Substitutions in an antibody Fv directed at a DUF1617 family protein

The target is a DUF1617 family protein, or possibly one domain of it: MTKTIELQNADLVPTGNFLAGLKLKGKASRGRTKLIKLLEAKNKEYNEDREEIRDPYFLHDDKGNRVTKDNNYVLKDETKGSDLNKELADLAKEKAVIEFTEYSEKLQALYEALANYDYELSNTDALVYDLLMDELENDFEKEGK

The starting Fv, numbered sequentially along each chain, is: VH: DVQLQESGPSLVKPSQTLSLTCSVTGDSMRAWYLSWIRKFPGNRLEYMGYVFLSGSTYYNPSLKSRISITRDTSKNQYYLDLNSVTTEDTATYYCANLYRGYWGQGTLVTVSA VL: DIVLTQSPATLSVTPGNSVSLSCRASQSVLTALHWYQQKSHESPRLLIKYAKFRMSGIPSRFSGSGSGTDFTLSINSVETEDFGMYFCQQDFSEPVTFGGGTKLEIK

A model of the two together, with the target as the first chain:
């Protein structure tokens, strides 16, 4: 059975930072490390997708380099700025699917450590905790594999 | 409690490599998104890039051909190397975890002949 | 890159009065807009994260609002310790960018 975590692209970096700050031991700590590496890979894909969307909107010189003014890229057509913003916002909301079947035992240990986590979470960490726990509960608390 | 401290030379000659170290201390600290930021004279802040705990990096495209950010996990230290500096690289350099809002005190680096 | 434009560049205020500082983004950053204070010879201090969430230890006279492109940092009843530079920062889209700052001066 394939086991996955689905996160919006915009949540990849916050989730990585949340995980890195946790106080964990043993298998749970190894699970956290594996999940961070999976998140990093998805974040690289997200960055590449953003650039594929952005590049056609920017003005380029004769050598193919993006034109800059005051350290900012220049749009070919300033009236298209809102279209670009919408495409980037839509991409940020798309779900990245993080498959972790190979690491299921480690992520189960991580899930159990998070479920019993004894330290207070900041407001921003609590939001990420809820997102991540909802996904892990789907994989580990529901009838199935 | 987490503390970040930048160290390195305060004066670098043009065309040389600027090399800085960020030392991180604290019982609960995991240095996962350790970023380098610089502040130019005139108060302009520029994000330079980050490194994850695993060593994966992102570099600001404006610096990509000149910048290297690395980590030594056994020392809990992070390194910034900026190649081929000019006087325009004169700035105060910070290491930071931007997610947590932790910043080092900063170190002024002057590039001068 | 997303440009963050802060206004005004300088505010002069008598302690006890209230002020509002503006940050406008060149494109939507949703709520991924954060506010910093930097006093002379100090490192930046994170005040507000995600437009409106005050960090632990930050006085309640600081508050933030906005989403999308228009953001405001409010300081009710400014105290003499509040003077310094204020920056906004976004991390919605890489590279992370900062605003040019607003200098708050005490009369």
């Amino acid at each position: 059975m394939t086991k996955t975590i689905e996160l919006q692209n915009a949540d990849l970096v916050p989730t990585g930072n949340f995980l890195a700050g946790l106080k964990l031991k043993g298998k749970a700590s190894r699970g956290r490390t594996k999940l961070i590496k999976l998140l990093e890979a998805k974040n690289k894909e997200y960055n590449e997708d953003r650039e594929e969307i952005r590049d056609p909107y920017f003005l380029h010189d004769d050598k193919g380099n993006r034109v800059t003014k005051d350290n900012n890229y220049v749009l070919k057509d300033e009236t298209k700025g809102s279209d670009l913003n919408k495409e980037l916002a839509d991409l940020a909301k798309e779900k990245a699917v993080i498959e972790f079947t190979e690491y299921s035992e480690k992520l189960q240990a991580l899930y159990e450590a998070l479920a019993n986590y004894d330290y207070e979470l900041s407001n921003t960490d609590a939001l990420v905790y809820d997102l991540l726990m909802d996904e892990l509960e789907n994989d580990f608390e529901k009838e199935g594999k | 409690d987490v503390q970040l401290q930048e160290s390195g030379p305060s004066l670098v000659k043009p065309s040389q490599t600027l090399s800085l170290t960020c030392s991180v201390t604290g019982d609960s600290m995991r240095a996962w998104y350790l970023s380098w930021i610089r502040k130019f004279p005139g108060n302009r802040l520029e994000y330079m890039g980050y490194v994850f705990l695993s060593g994966s990096t992102y570099y600001n495209p404006s610096l990509k051909s000149r910048i290297s950010i690395t980590r030594d996990t056994s020392k809990n230290q992070y390194y910034l190397d900026l190649n081929s500096v000019t006087t325009e690289d004169t700035a105060t350099y910070y290491c930071a975890n931007l997610y947590r809002g932790y910043w080092g005190q900063g170190t002024l680096v002057t590039v001068s002949a | 890159d997303i440009v963050l434009t802060q206004s005004p560049a300088t505010l002069s205020v008598t302690p006890g009065n209230s002020v509002s500082l503006s940050c406008r983004a060149s494109q939507s950053v949703l709520t991924a807009l954060h506010w910093y204070q930097q006093k002379s010879h100090e490192s930046p201090r994170l005040l507000i994260k995600y437009a409106k969430f005050r960090m632990s230890g930050i006085p309640s006279r600081f508050s933030g609002s906005g989403s999308g492109t228009d953001f405001t940092l409010s300081i009710n009843s400014v105290e003499t310790e509040d003077f310094g530079m204020y920056f906004c920062q976004q991390d919605f889209s890489e590279p992370v960018t900062f605003g040019g700052g607003t200098k708050l001066e005490i009369k």

All structures and binding changes are predictions from a model of each variant, not measurements.

The first round makes the substitution H:S56→T in CDR-H2 (H: and L: mark the antibody's heavy and light chains; unprefixed residues are the target's). The serine has no stable contact with the target. With H:S56→T in place, predicted binding is about the same as for the parent, the best design so far, which is retained. Threonine finds no partner either.

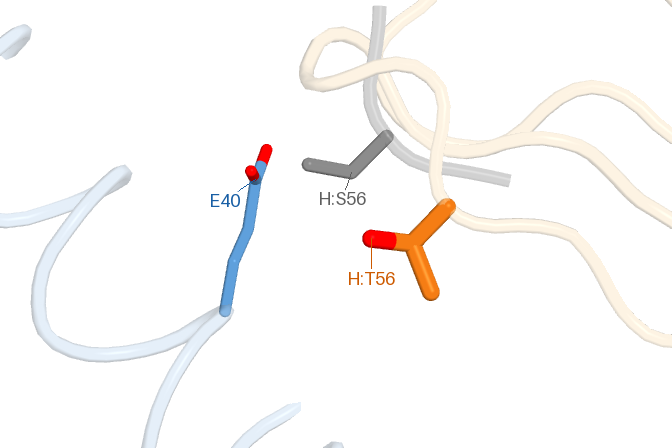
H:S56→T near target E40, with the old side chain in gray, the new one in orange and the target in blue. Here and below, any dashes link polar atoms that lie close in one sampled model; the text counts only contacts that most of the models share.

Round 2 tests H:S54→D, at a CDR-H2 serine that hydrogen-bonds to E40. Predicted binding falls, and the parent stands. The model cannot place this variant reliably, so a penalty for bringing aspartate near glutamate is only a conjecture.

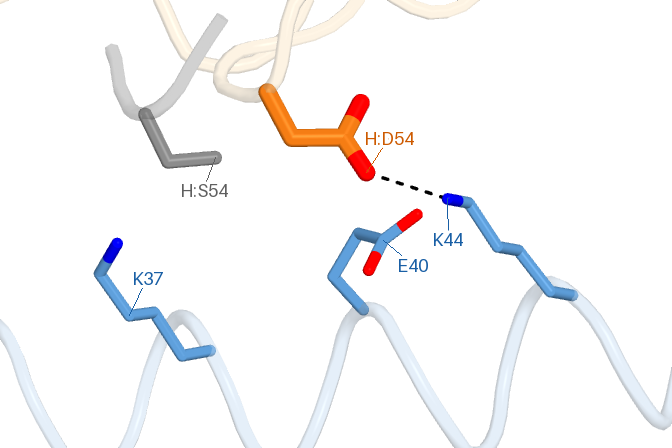
H:S54→D with target K37, E40 and K44.

Round 3 introduces H:Y33→D in CDR-H1, where the tyrosine lies against V13 and N17. The variant is probably a much stronger binder than the parent, and replaces it. H:D33 hydrogen-bonds to N17, and L:D1 gains a salt bridge with R54. A short polar side chain plausibly suits the N17 amide better than a bulky ring and lets the Fv settle differently.

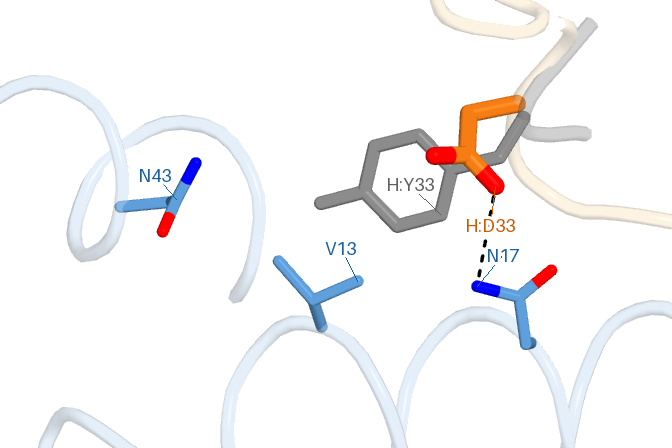
H:Y33→D with target V13, N17 and N43.

Round 4 combines H:F52→L + L:L30→V + L:R54→E. In the parent, H:F52 rests on E40, L:L30 in CDR-L1 rests on K93, and L:R54 in CDR-L2 grazes N123. Modelled binding is far stronger than for the parent, and all three are carried forward. H:L52 keeps the E40 contact, L:V30 has no lasting partner, and L:E54 forms a backbone hydrogen bond with N123. The new bond or the smaller side chain at E40 may help, but the contributions cannot be separated.

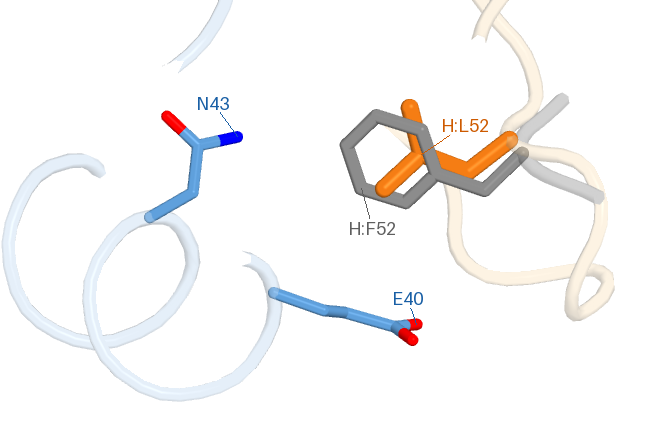
H:F52→L with target E40 and N43.

Round 5 makes L:F92→L in CDR-L3, whose phenylalanine packs against A10, A89, A92 and K93. Predicted binding falls sharply, and the substitution is dropped. Leucine only brushes Y46 and A92, while H:R30 loses its contact with G21. The small alanines probably leave a surface that a broad ring covers better than a branched chain.

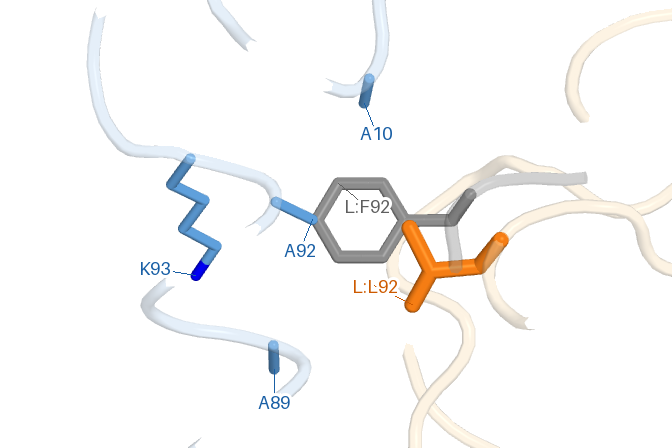
L:F92→L with target A10, A89, A92 and K93.

In round 6, L:S93→E changes the neighboring serine, which lightly touches L88. Versus the parent, this is probably a much weaker binder, and it is set aside. The glutamate reaches R50, R54 and L88 only marginally, forming no salt bridge, and L:F92 loses A89. The longer, charged side chain may disturb the ring's seating without compensation.

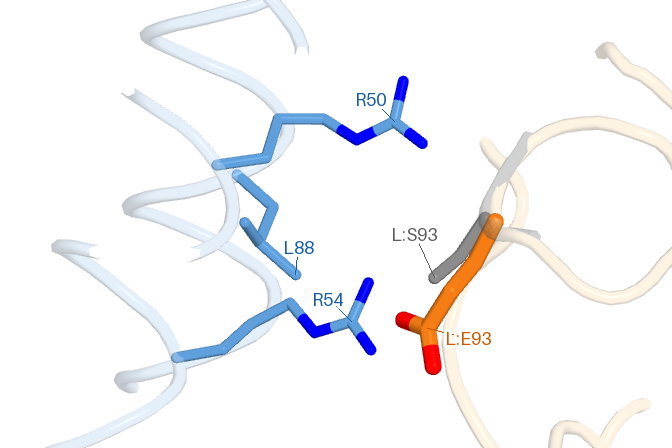
L:S93→E with target R50, R54 and L88, the old binder superposed on the new pose.

Round 7 tests H:Y99→V in CDR-H3. The tyrosine packs against P14, N17, F18, T124 and V128 and hydrogen-bonds to D125. Computed binding is far weaker than for the parent, which remains in place. No reliable arrangement emerges for the complex. Valine lacks both the ring and the hydroxyl, so it presumably can neither fill this site nor reach D125.

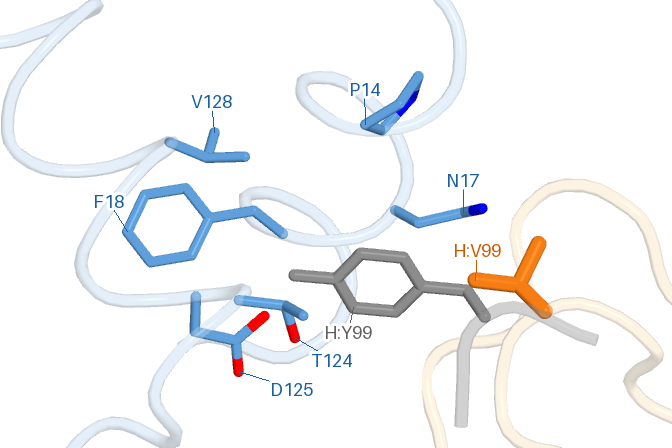
H:Y99→V with target P14, N17, F18, T124, D125 and V128.

Round 8 introduces L:E94→Y in CDR-L3. The glutamate lies against R50, forms a salt bridge with it, and has a backbone hydrogen bond with R54. Predicted binding rises, and the variant becomes the parent. Tyrosine retains the packing on R50 without either polar bond, and framework residue H:K64 gains contact with Y73. An aromatic face against arginine, together with that added contact, may outweigh an ion pair that must compete with water.

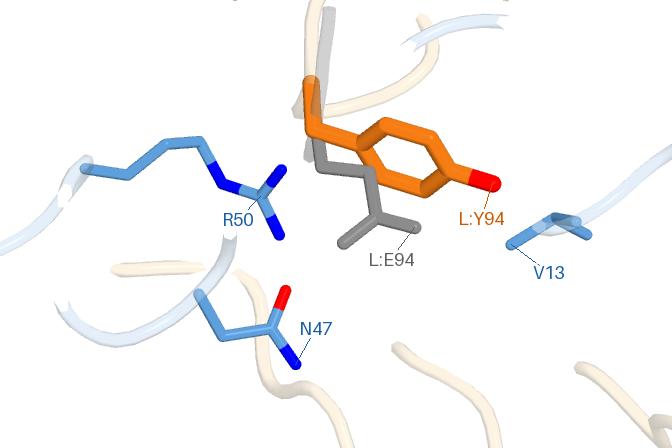
L:E94→Y with target V13, N47 and R50.

Round 9 combines H:Y50→L + H:L52→D + H:Y99→G. In CDR-H2, H:Y50 hydrogen-bonds to N43 and H:L52 rests on E40, while H:Y99 occupies its site between P14 and D125. The variant is probably a far weaker binder than the parent and is discarded. Its placement on the target is uncertain. Given round 7, removing H:Y99 could suffice, leaving the cost of the other two substitutions unknown.

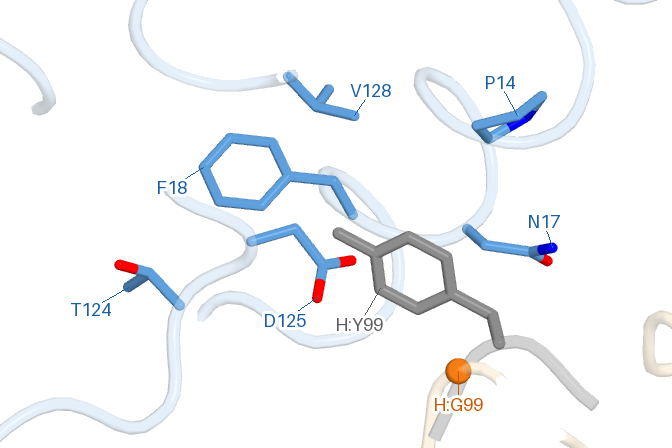
H:Y99→G with target P14, N17, F18, T124, D125 and V128.

Round 10 makes H:W32→H + H:D33→N + L:K49→T. The CDR-H1 tryptophan spans V13, G16, N17, I36, L39 and E40, with a backbone hydrogen bond to N17. H:D33 also bonds to N17, and framework residue L:K49 lies against T124. Expected binding is much weaker than for the parent, so none is kept. Histidine touches G16, N17, A20 and E40 but misses I36 and L39. H:N33 meets V13 and has a backbone bond with N17, and L:T49 scarcely reaches T124. The H:K64 contact with Y73 and a bond from H:R30 to the L22 backbone also disappear. Lost hydrophobic coverage is a plausible cause, though it is not isolated.

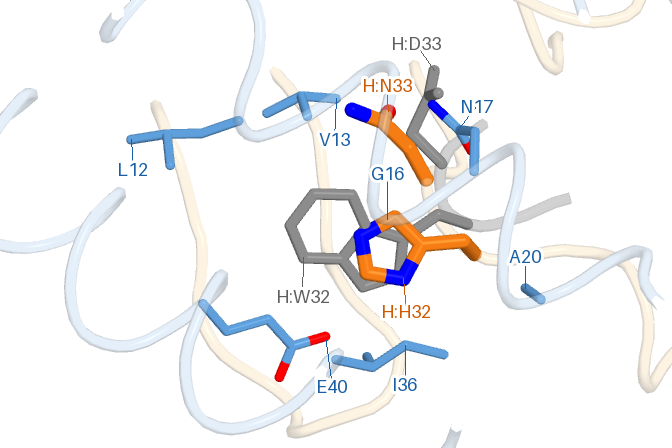
H:W32→H + H:D33→N with target L12, V13, G16, N17, A20, I36 and E40.

Round 11 tests H:R30→N + H:D33→Y + H:L52→F, the latter two restoring starting residues. H:R30 in CDR-H1 hydrogen-bonds to the backbone of G21 and L22 and packs against G21 and K23; H:D33 engages N17, and H:L52 engages E40. Predicted binding drops steeply, and the parent is unchanged. Asparagine merely grazes G21. Both restored rings touch V13, with H:Y33 also on N17 and H:F52 on E40. H:W32 gains A20 but loses V13, L39 and its backbone bond with N17. The rings may crowd the tryptophan, although losing the arginine could also account for the decline.

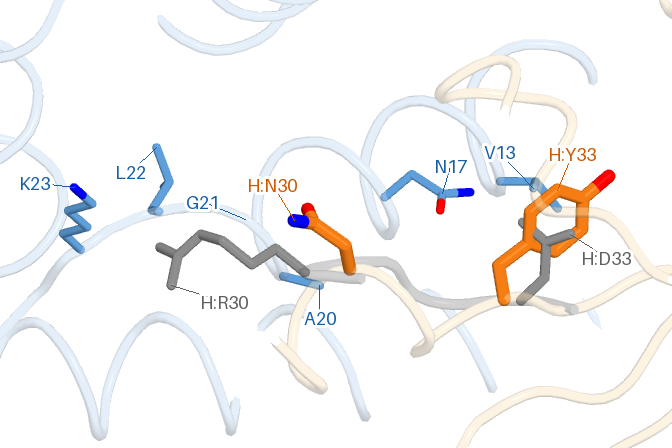
H:R30→N + H:D33→Y with target V13, N17, A20, G21, L22 and K23.

Round 12 combines H:R30→Y + L:F53→Y + L:F92→L. The arginine holds the G21–K23 stretch, L:F53 in CDR-L2 rests on N123 and L127, and L:F92 covers the alanines and K93. Versus the parent, the variant is probably the weaker binder, and it is not adopted. H:Y30 packs on A20 without the backbone bonds, L:Y53 keeps only L127, and L:L92 makes glancing contacts with A10, Y46, A92 and K93. The loss is milder than for L:F92→L alone on an earlier parent, a difference the contacts do not explain.

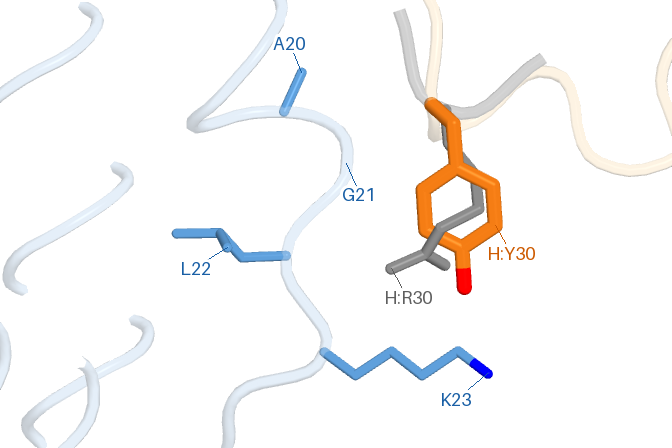
H:R30→Y with target A20, G21, L22 and K23.

Round 13 introduces H:A31→V + H:L52→M + H:R100→K. H:A31 in CDR-H1 lightly touches N17 and A20, H:L52 rests on E40, and H:R100 in CDR-H3 pairs with D125 while hydrogen-bonding to the N17 backbone. Modelled binding is far weaker than for the parent, which is retained. Valine has no persistent contact, methionine reaches E40 and N43, and lysine keeps only the salt bridge. The backbone bonds of H:R30 with L22 and H:W32 with N17 are also lost. Lysine may be unable to bridge two partners as arginine does, or valine may displace CDR-H1.

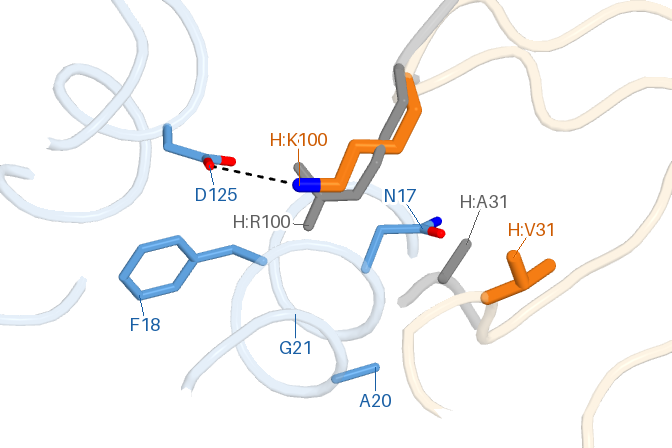
H:R100→K + H:A31→V with target N17, F18, A20, G21 and D125.

Round 14 makes H:R30→V alone, at the arginine that bonds to G21 and L22 and lies along K23. Predicted binding falls sharply, and the substitution is rejected. Valine just skims A20 and G21, and H:W32 loses L39. Like asparagine and tyrosine, it makes neither backbone bond, suggesting that this helix end needs arginine's reach and hydrogen-bond donors.

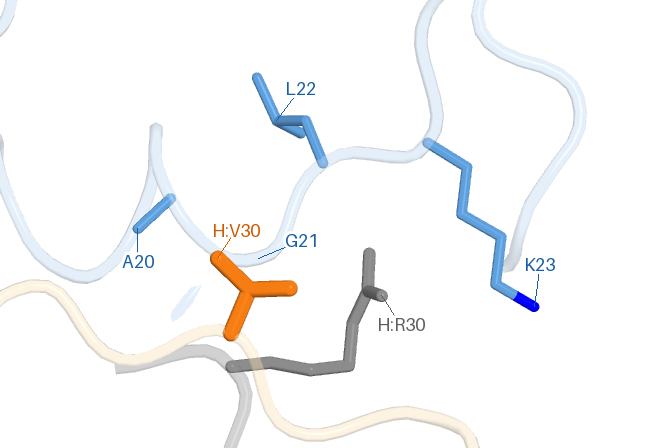
H:R30→V with target A20, G21, L22 and K23.

Round 15 tests L:F92→I, again replacing the ring that covers A10, A89, A92 and K93. The variant is probably a much weaker binder than the parent and goes no further. Isoleucine makes only faint contact with A10, Y46 and A92, and H:Y99 loses F18. As with leucine, hydrophobicity without a flat ring appears insufficient.

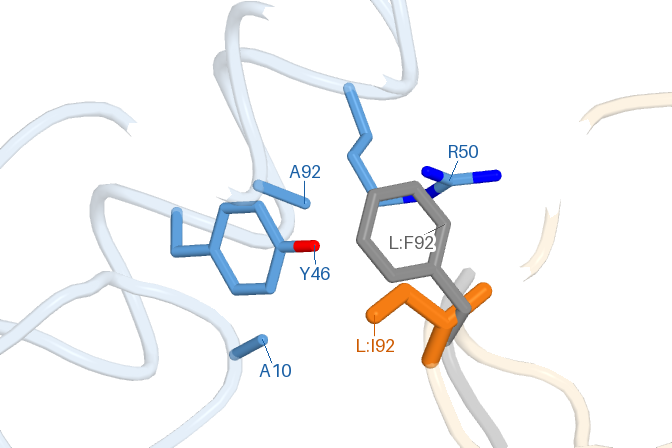
L:F92→I with target A10, Y46, R50 and A92, the old binder superposed on the new pose.

Round 16 applies H:S54→D to the current parent, in which the serine still hydrogen-bonds to E40. Predicted binding is about the same as for the parent, which stays. Aspartate packs against E40 despite their like charges, and H:K64 loses Y73. Taken with round 2, this suggests that the acid offers no benefit and that its cost depends on the surrounding design.

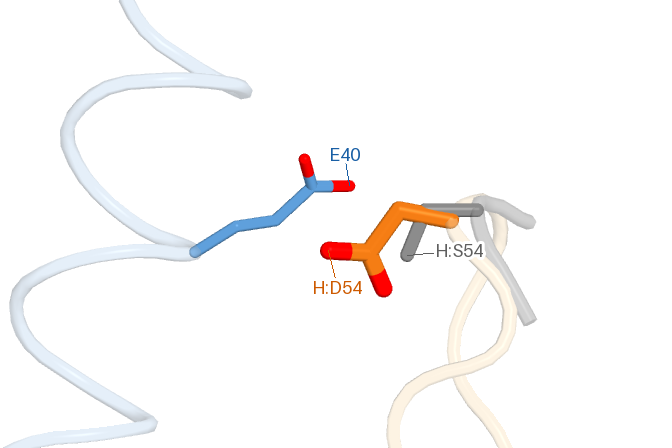
H:S54→D with target E40.

The best design is the round 8 variant, carrying H:Y33→D + H:F52→L + L:L30→V + L:R54→E + L:E94→Y. Its interface is modelled with confidence, and it is predicted to bind far more strongly than the starting Fv.

Its sequence is: VH: DVQLQESGPSLVKPSQTLSLTCSVTGDSMRAWDLSWIRKFPGNRLEYMGYVLLSGSTYYNPSLKSRISITRDTSKNQYYLDLNSVTTEDTATYYCANLYRGYWGQGTLVTVSA VL: DIVLTQSPATLSVTPGNSVSLSCRASQSVVTALHWYQQKSHESPRLLIKYAKFEMSGIPSRFSGSGSGTDFTLSINSVETEDFGMYFCQQDFSYPVTFGGGTKLEIK

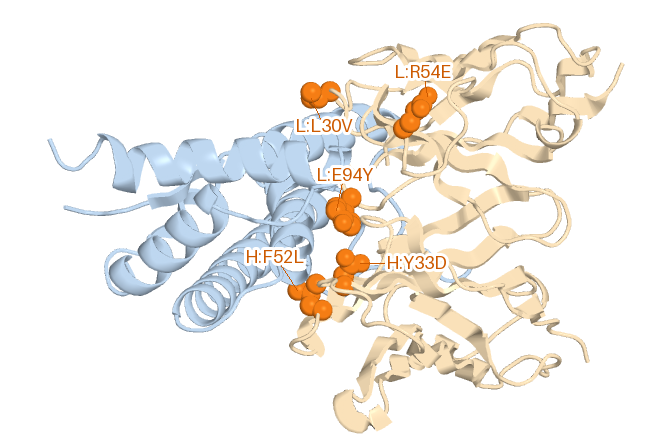
The final complex, with the target in pale blue, the binder in pale orange and the side chains that differ from the start as orange spheres.

Against this target, the predictions favor aromatic anchors combined with well-placed polar groups. The clearest preferences are tyrosine at H:99, filling the site around P14, F18 and V128 while bonding to D125; phenylalanine at L:92, covering the alanine patch; and arginine at H:30, reaching the backbone of G21 and L22. Around N17, they favor a small hydrogen-bond acceptor, aspartate, at H:33 in place of tyrosine. At L:94, tyrosine against R50 is preferred to a salt bridge. Tryptophan at H:32, arginine at H:100, tyrosine at H:50 and leucine at H:52 also carry the modelled interface, but they are varied only alongside other positions, so their individual value is less certain.

The predictions argue against replacing H:Y99 or L:F92 with smaller aliphatic residues, giving up the backbone bonds of H:R30, or placing glutamate at L:93. Aspartate at H:54, beside E40, is at best neutral.